The target was the ABM domain of the uncharacterized protein sll1783 from Synechocystis sp.

Target sequence: IVVAGNIKVKPDKKEEFIALSQTFIEPSRSEPGCISYSFYEDETEDNSFLFFEVWRNRAALDYHFQTPYFHEFVEKSPDLLAKPAEIKI

Starting antibody Fv, numbered sequentially along each chain: VH: EVQLVQSGAEVKKPGSSVKVSCKASGGTFLKSKFSWVRQAPGQGLEWMGAILLFYDYANYAQKFQGRVTITADESTSTAYMELSSLRSEDTAVYYCARFLFGKEPYPYWGQGTLVTVSS VL: NFMLTQPHSVSESPGKTVTISCTRSSGSFEDDGAQWYQQRPGSAPTTVIYEGSKRPSGVPDRFSGSIDSSSNSASLTISGLKTEDEADYYCQSYDRSAGAYVFGGGTKLTVL

Folding the sequences together gives this model.
Amino acid sequence: IVVAGNIKVKPDKKEEFIALSQTFIEPSRSEPGCISYSFYEDETEDNSFLFFEVWRNRAALDYHFQTPYFHEFVEKSPDLLAKPAEIKI
Amino acid sequence: EVQLVQSGAEVKKPGSSVKVSCKASGGTFLKSKFSWVRQAPGQGLEWMGAILLFYDYANYAQKFQGRVTITADESTSTAYMELSSLRSEDTAVYYCARFLFGKEPYPYWGQGTLVTVSS
Amino acid sequence: NFMLTQPHSVSESPGKTVTISCTRSSGSFEDDGAQWYQQRPGSAPTTVIYEGSKRPSGVPDRFSGSIDSSSNSASLTISGLKTEDEADYYCQSYDRSAGAYVFGGGTKLTVL
């Protein structure tokens, strides 16, 4: 299962968003169900990011959504975004 | 201050569908996960599925896969559960439960909606 | 997938202590968590224990929860029983293979 999350952050919140995101990349990659987990910045559009994730199956993705670091991301990230995240699964 | 108010009781015929609503107030709606749990008369609690609002992602118990659809409408702060191909065994009280990220790490419950399926 | 087994009913006198057990048939409560819900007649469930042993705000400290890894069981203990504690109690855990939550069959607590 592929998850692609396109995110645009508020200009004054870019560094805060990067710092938050970095706290859960390695924990996510360490999950047994995680095939890959990547965080990219769009070099052509300021404050624009892509999460590109590959999960073994639906149960692996469901487990990821139960983790404390995922809960923290959902708690904090909406206040940092310039517009709603565009997420495809 | 978090409140969940569910739609009223319904009487349905076998083979029809029901859509139960759960209007939420308090907290940021997008920071929610809504679960749906049912309870047949005199019986225990049964988890049906949930929707994670931030990802617009729903997952369902295997028993209900193909018959249940869980959705949400941010503009009205309302979660929905639709159950199709109703049978008499689907007679139950249907509860919504809201997990609000960044708040208490346990859910807030709606008052329940009785759905009666009879011929 | 797994089953959560609870006694059908338990009873005890006011002021005494009762423990309600919940045994998980496979996997681990320690890995997947344990929640306890109280449901009074005619009411929605409410959380009395989450994450095995933590109490929600407003739940009296006479409610406590524990996990025993050796028997793969969770326990809800209610001390100083009051007549208002008379309710059905459900344990819950997460099924990581199915991505779903599972409830126990429930235990009716009678305070006599």
């Amino acid at each position: 299962i592929v998850v692609a999350g396109n995110i645009k952050v508020k200009p004054d919140k870019k560094e805060e968003f990067i710092a938050l995101s970095q706290t859960f990349i390695e924990p996510s990659r360490s999950e047994p169900g995680c095939i890959s987990y990547s965080f990219y910045e769009d070099e052509t559009e300021d404050n624009s990011f892509l999460f590109f994730e590959v999960w073994r199956n639906r149960a692996a993705l469901d487990y990821h959504f139960q983790t404390p670091y995922f809960h923290e991301f959902v708690e904090k990230s909406p206040d940092l975004l310039a517009k709603p995240a565009e997420i495809k699964i | 201050e978090v409140q969940l108010v569910q739609s009223g009781a319904e009487v349905k015929k076998p083979g029809s569908s029901v859509k139960v609503s759960c209007k939420a107030s308090g907290g940021t709606f997008l920071k929610s996960k809504f679960s749906w749990v049912r309870q047949a008369p005199g019986q225990g609690l049964e988890w049906m599925g949930a929707i994670l609002l931030f990802y617009d992602y729903a997952n369902y118990a295997q028993k209900f896969q193909g018959r249940v659809t869980i959705t949400a409408d941010e503009s009205t702060s309302t979660a929905y559960m639709e159950l199709s191909s109703l049978r008499s065994e689907d007679t139950a009280v249907y509860y919504c439960a809201r997990f609000l990220f960044g708040k208490e790490p346990y859910p807030y419950w709606g008052q329940g909606t009785l759905v009666t399926v009879s011929s | 997938n797994f089953m959560l087994t609870q006694p059908h009913s338990v009873s005890e006198s006011p002021g005494k202590t009762v423990t309600i057990s919940c045994t998980r048939s496979s996997g681990s409560f320690e890995d997947d968590g344990a929640q306890w819900y109280q449901q009074r007649p005619g009411s929605a469930p409410t959380t009395v224990i989450y994450e095995g042993s933590k109490r929600p705000s407003g739940v009296p400290d006479r409610f406590s929860g524990s996990i025993d890894s050796s028997s793969n069981s969770a326990s809800l203990t209610i001390s100083g029983l009051k007549t208002e504690d008379e309710a059905d109690y459900y344990c819950q855990s997460y099924d990581r293979s199915a991505g779903a939550y599972v409830f126990g069959g429930g235990t009716k607590l009678t305070v006599l």

All structures and binding effects described here were computed, not measured.

## Trial 1: light-chain G99->T

Light-chain G99, which only grazed target A59 and D62, became threonine. The variant came out behind in the prediction. Threonine hydrogen-bonded to D62, but light-chain R96 and Y101 lost contacts with target Y63 and Q66, suggesting that the added side chain disturbed the loop.

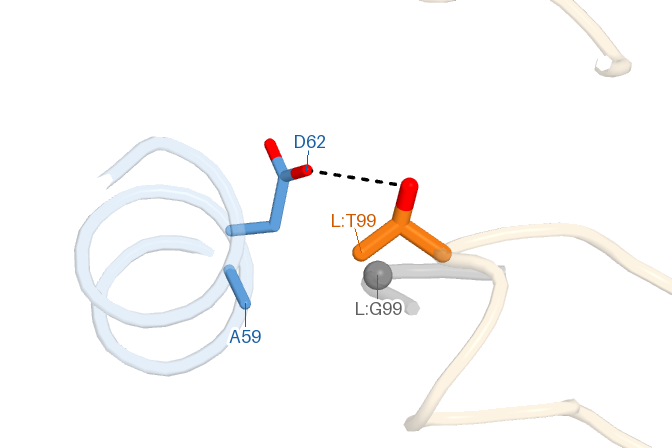
Light-chain G99->T (old side chain gray, new orange) beside target A59 and D62 (blue). Each close-up shows one of several predicted models, with close polar atoms joined by dashes; the discussion ignores those that don't recur across predictions.

## Trial 2: heavy-chain F54->W

Tryptophan replaced heavy-chain F54, which lay against target F73, V74, P78, L81 and I87. The modelled interaction got weaker. The larger ring reached target A85 but left F73 and I87, and heavy-chain K31 lost its salt bridge to target D79. Tryptophan was probably too bulky here.

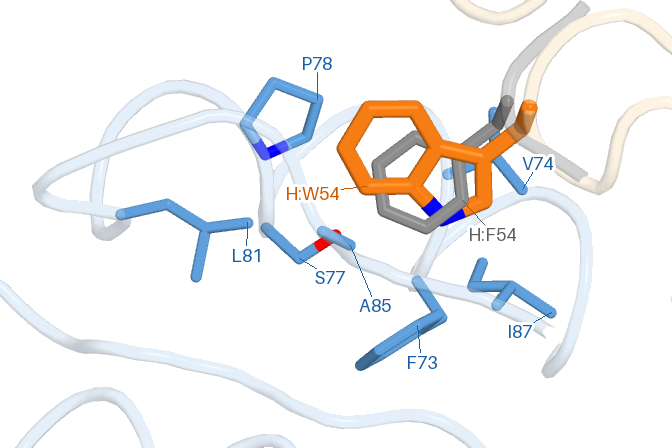
Heavy-chain F54->W with target F73, V74, P78, L81, A85 and I87.

## Trial 3: heavy-chain F101->Y

Heavy-chain F101, resting on target H71, V74 and E75, became tyrosine. The prediction hardly moved, so phenylalanine stayed. Tyrosine kept the same partners, and its hydroxyl apparently added little.

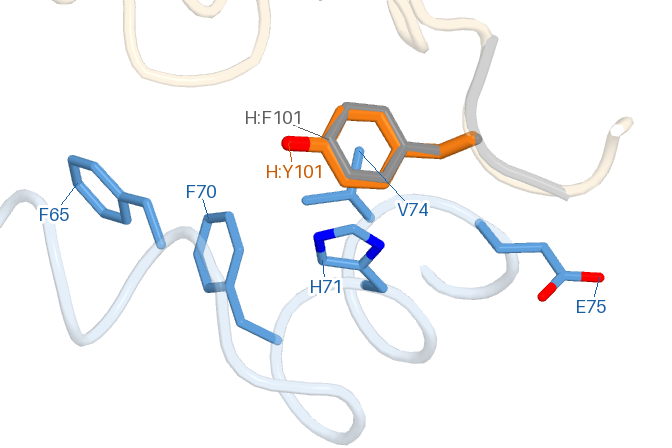
Heavy-chain F101->Y with target H71, V74 and E75.

## Trial 4: heavy-chain G102->T

Threonine replaced heavy-chain G102, which only brushed target E75. The variant slightly outperformed the starting design in silico and became the parent sequence. The T102 backbone hydrogen-bonded to target H71, which heavy-chain P105 now also touched. Being less flexible than glycine, threonine may have steadied CDR-H3.

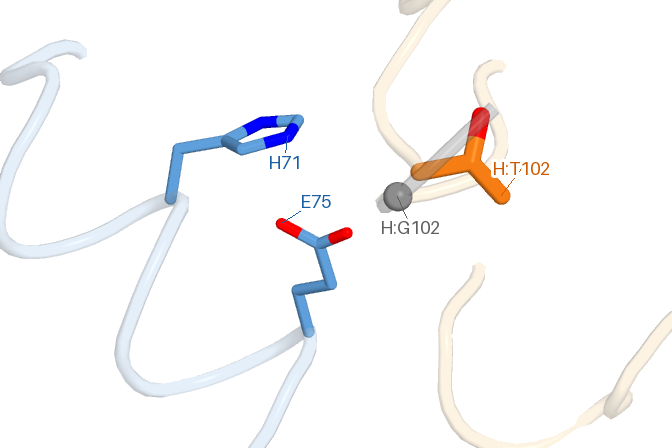
Heavy-chain G102->T with target H71 and E75.

## Trial 5: light-chain Y94->F

Light-chain Y94, in contact with target Q66, became phenylalanine. The variant came out level in the prediction and was not kept. The ring now also touched target D62 and Y63, and the hydroxyl appeared dispensable.

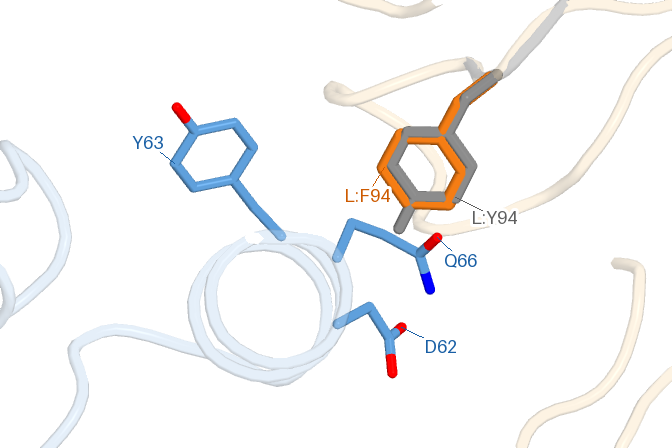
Light-chain Y94->F with target D62, Y63 and Q66.

## Trial 6: heavy-chain F101->V

Valine replaced heavy-chain F101, which touched target H71 and V74 in the parent sequence. This substitution fell far behind in the prediction, and the antibody could not be placed reliably. A short, branched side chain probably could not cover the surface that either aromatic ring had.

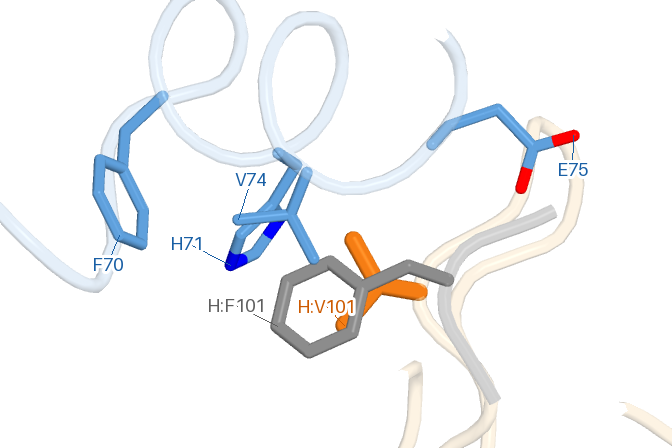
Heavy-chain F101->V with target F70, H71, V74 and E75.

## Trial 7: heavy-chain F101->Y, light-chain D31->S and G52->D

Heavy-chain F101, against target H71 and V74, again became tyrosine, alongside light-chain D31->S and G52->D at positions without lasting target contact. The combination slightly underperformed in silico. Tyrosine added target F70 and E75, while the light-chain positions remained unengaged. Heavy-chain Y55, Y57 and N59 each lost a contact, but no single substitution could be blamed.

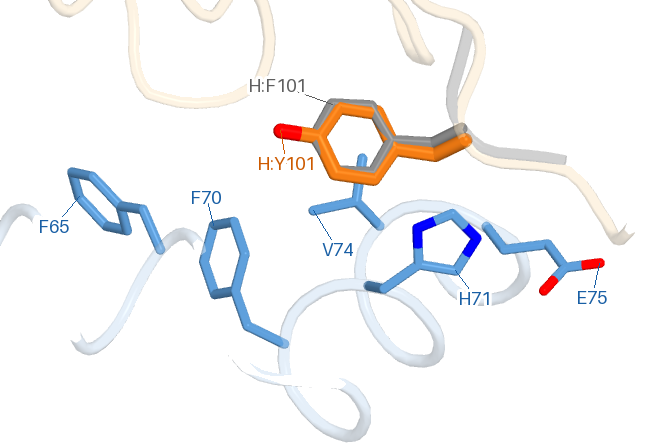
Heavy-chain F101->Y with target F70, H71, V74 and E75.

## Trial 8: heavy-chain K103->Y

Heavy-chain K103, which just reached target E75, became tyrosine. The modelled interaction weakened. The Y103 backbone hydrogen-bonded to E75, but heavy-chain T102 and P105 lost target H71. That loss, or removing a positive charge near a glutamate, may explain the result.

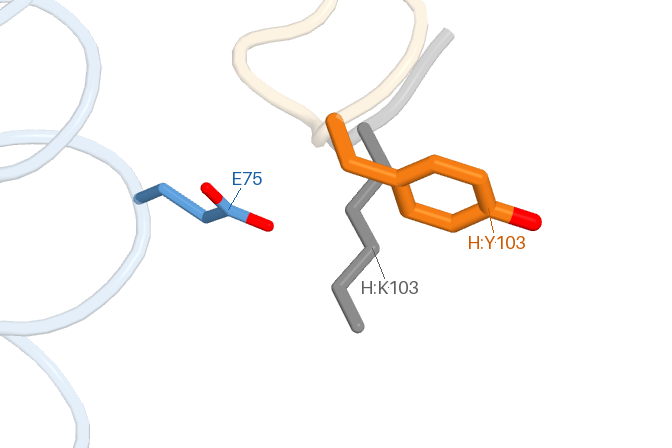
Heavy-chain K103->Y with target E75.

## Trial 9: heavy-chain A58->Q and N59->Y, light-chain R96->L

This trial combined heavy-chain A58->Q and N59->Y with light-chain R96->L. The A58 backbone had hydrogen-bonded to target R58, while N59 had touched target D62, and R96 target Y63. The variant came out far behind in the prediction. With its placement uncertain, contacts could not show why.

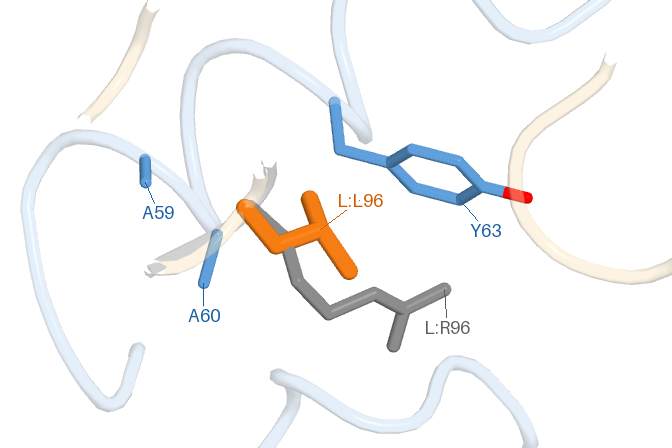
Light-chain R96->L with target A59, A60 and Y63, the parent overlaid on the variant's pose.

## Trial 10: heavy-chain Y55->P

Proline replaced heavy-chain Y55, which nestled among target V3, F65, F70, I87 and I89. The variant underperformed in silico. Proline kept only F65 and I87, and neighbouring heavy-chain F54 lost target P78 and I87. Proline likely left this hydrophobic patch underfilled and may have reshaped CDR-H2.

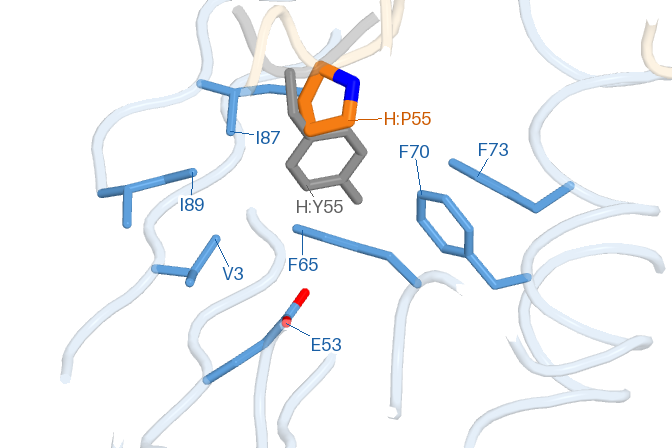
Heavy-chain Y55->P with target V3, F65, F70, I87 and I89.

## Trial 11: light-chain R96->D

Light-chain R96, lying against target Y63, became aspartate. The modelled interaction got much weaker, although aspartate kept Y63, added a backbone hydrogen bond to it and reached target Q66. Reversing the charge near target D62 may have been costly, as may losing arginine's long side chain.

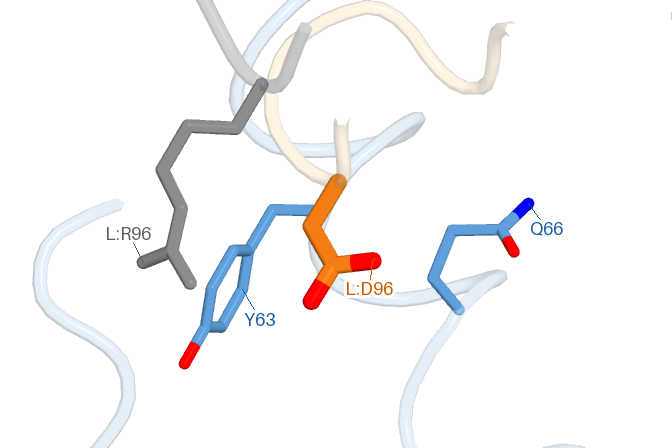
Light-chain R96->D with target Y63 and Q66.

## Trial 12: heavy-chain L52->I and N59->I, light-chain Y101->L

Heavy-chain L52->I and N59->I were combined with light-chain Y101->L. L52 had touched target F65 and F70, N59 had met target D62, and Y101 had hydrogen-bonded to target Q66. In silico, the variant underperformed by a wide margin and gave no dependable complex. Lost polar groups or altered branching could have contributed, but the effects were inseparable.

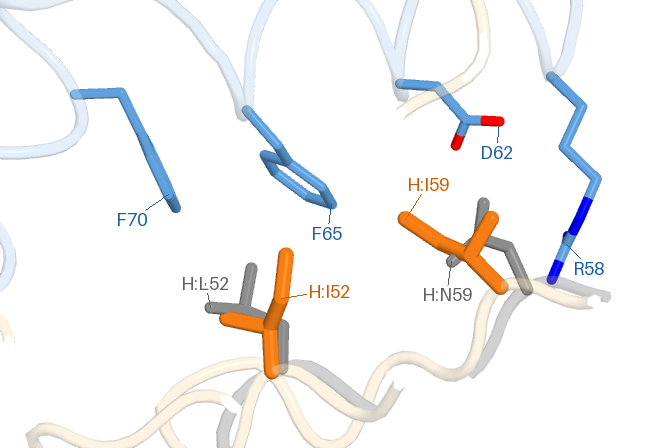
Heavy-chain L52->I and N59->I with target R58, D62, F65 and F70.

## Trial 13: heavy-chain F54->L

Leucine replaced heavy-chain F54, then touching target F73, V74, P78 and I87. The modelled interaction was essentially unchanged, and the parent sequence stayed. Leucine retained only V74, suggesting that the ring's wider reach brought little net benefit.

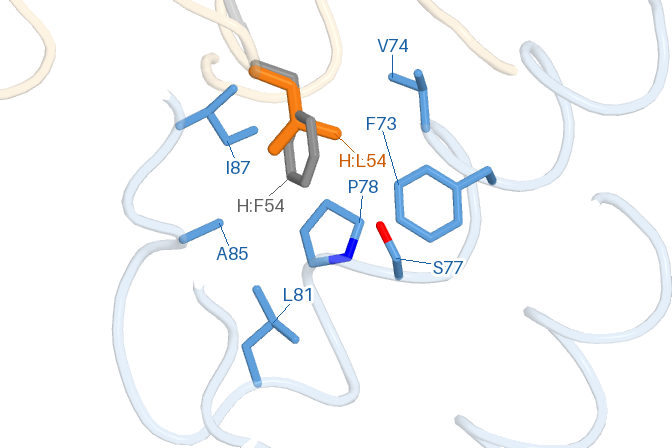
Heavy-chain F54->L with target F73, V74, P78 and I87.

## Trial 14: heavy-chain L52->M and F54->Y, light-chain R96->I

Heavy-chain L52->M and F54->Y came with light-chain R96->I. L52 had contacted target F65 and F70, F54 the patch around target V74, and R96 target Y63. The prediction put the variant far behind, with no trustworthy binding arrangement. Any of the substitutions could have been responsible.

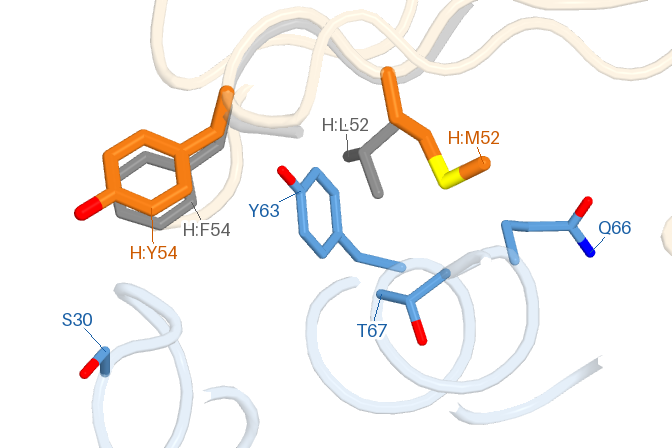
Heavy-chain F54->Y and L52->M with target S30, Y63, Q66 and T67, the parent overlaid on the variant's pose.

## Trial 15: light-chain R96->L

Light-chain R96, beside target Y63, became leucine, this time alone. The modelled interaction weakened greatly. Leucine touched target Y63 and Q66, but heavy-chain T102 and P105 lost target H71. Since both acidic and hydrophobic replacements fared badly, arginine's positive charge or length probably mattered. This substitution alone might account for trial 9.

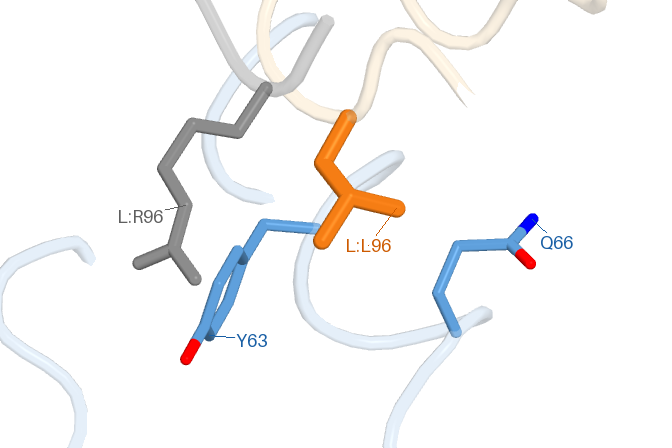
Light-chain R96->L with target Y63 and Q66.

## Trial 16: heavy-chain F54->M

Methionine replaced heavy-chain F54, which contacted target F73, V74, P78 and I87. The variant came out ahead in the prediction and became the parent sequence, retaining heavy-chain T102. Methionine touched only V74 and P78, so contacts alone did not explain the gain. Its flexible, unbranched chain may have fitted more easily than leucine or a ring.

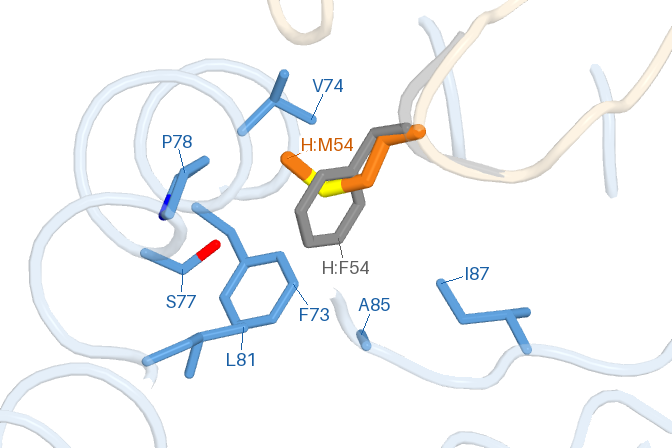
Heavy-chain F54->M with target F73, V74, P78 and I87.

## Trial 17: heavy-chain Y57->W

Heavy-chain Y57, which lay against target R58, L61, F65 and I89 and hydrogen-bonded to target D62, became tryptophan. It roughly tied with the parent sequence in silico and was not adopted. Tryptophan preserved those interactions, likely because it too combines an aromatic surface with a hydrogen-bond donor.

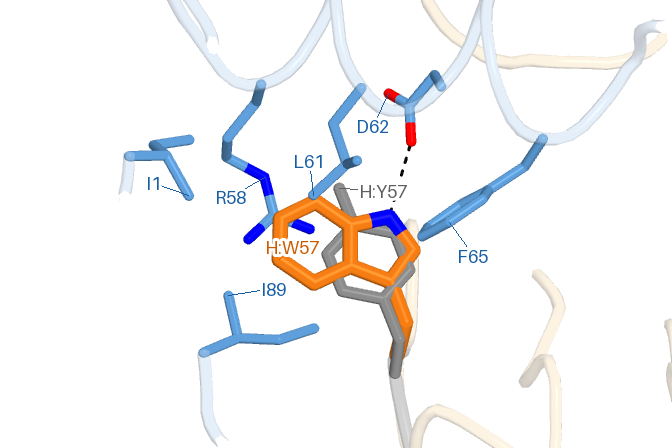
Heavy-chain Y57->W with target R58, L61, D62, F65 and I89.

## Trial 18: heavy-chain N59->Q

Glutamine replaced heavy-chain N59, by now only skimming target R58 and D62. The prediction stayed about level, so asparagine remained. The longer amide met D62 more closely, but light-chain Y101 lost its hydrogen bond to target Q66, perhaps cancelling any gain.

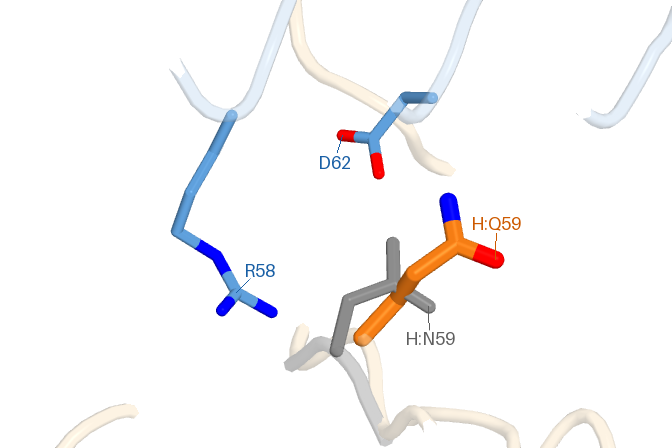
Heavy-chain N59->Q with target R58 and D62.

## Trial 19: heavy-chain L30->I, light-chain Y94->F and A98->T

Heavy-chain L30->I was combined with light-chain Y94->F and A98->T. Of the old residues, only Y94 consistently touched the target, at Q66. The modelled interaction got stronger, and all three were kept. I30 reached target P78, F94 retained Q66, and T98 grazed target D62, while the heavy-chain K103 backbone hydrogen-bonded to target E75. Y94->F had been neutral on an earlier parent sequence, but the gain could not be assigned to any one substitution.

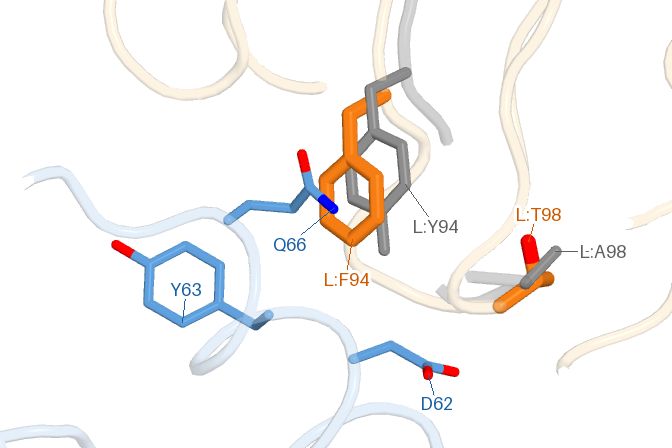
Light-chain Y94->F and A98->T with target D62, Y63 and Q66.

## What the predictions favored

The best design carried heavy-chain L30->I, F54->M and G102->T with light-chain Y94->F and A98->T. It came out far ahead of the start in the prediction, with a confidently modelled interface.

Final sequence: VH: EVQLVQSGAEVKKPGSSVKVSCKASGGTFIKSKFSWVRQAPGQGLEWMGAILLMYDYANYAQKFQGRVTITADESTSTAYMELSSLRSEDTAVYYCARFLFTKEPYPYWGQGTLVTVSS VL: NFMLTQPHSVSESPGKTVTISCTRSSGSFEDDGAQWYQQRPGSAPTTVIYEGSKRPSGVPDRFSGSIDSSSNSASLTISGLKTEDEADYYCQSFDRSTGAYVFGGGTKLTVL

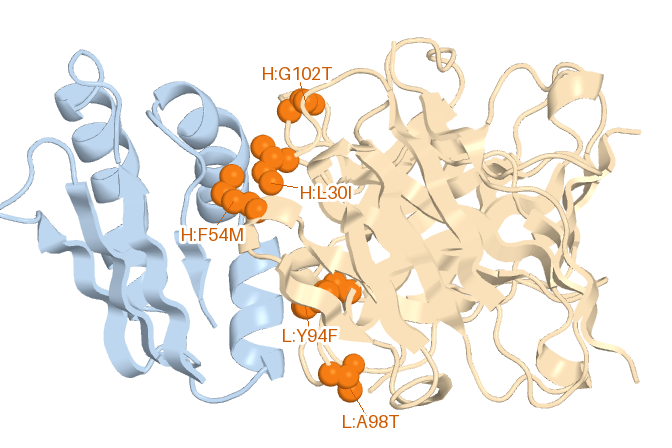
The final complex, with the target pale blue, the antibody pale orange and substituted side chains as orange spheres.

The predictions favored a largely hydrophobic heavy-chain surface against the target's helices. Heavy-chain L52 and the large ring of Y55 covered target F65 and F70. Heavy-chain position 57 suited an aromatic able to hydrogen-bond to target D62, position 101 an aromatic against target H71 and V74, and position 54 a flexible methionine against target V74 and P78. Around this core, heavy-chain K31 paired with target D79, the CDR-H3 backbone bonded to target H71 and E75, and light-chain R96 lay against target Y63.

The predictions argued most strongly against replacing light-chain R96 with aspartate or leucine, or shrinking heavy-chain F101 to valine. They also disfavored heavy-chain W54, P55 and Y103 and light-chain T99. An added hydrogen bond often failed to help when contacts elsewhere were lost.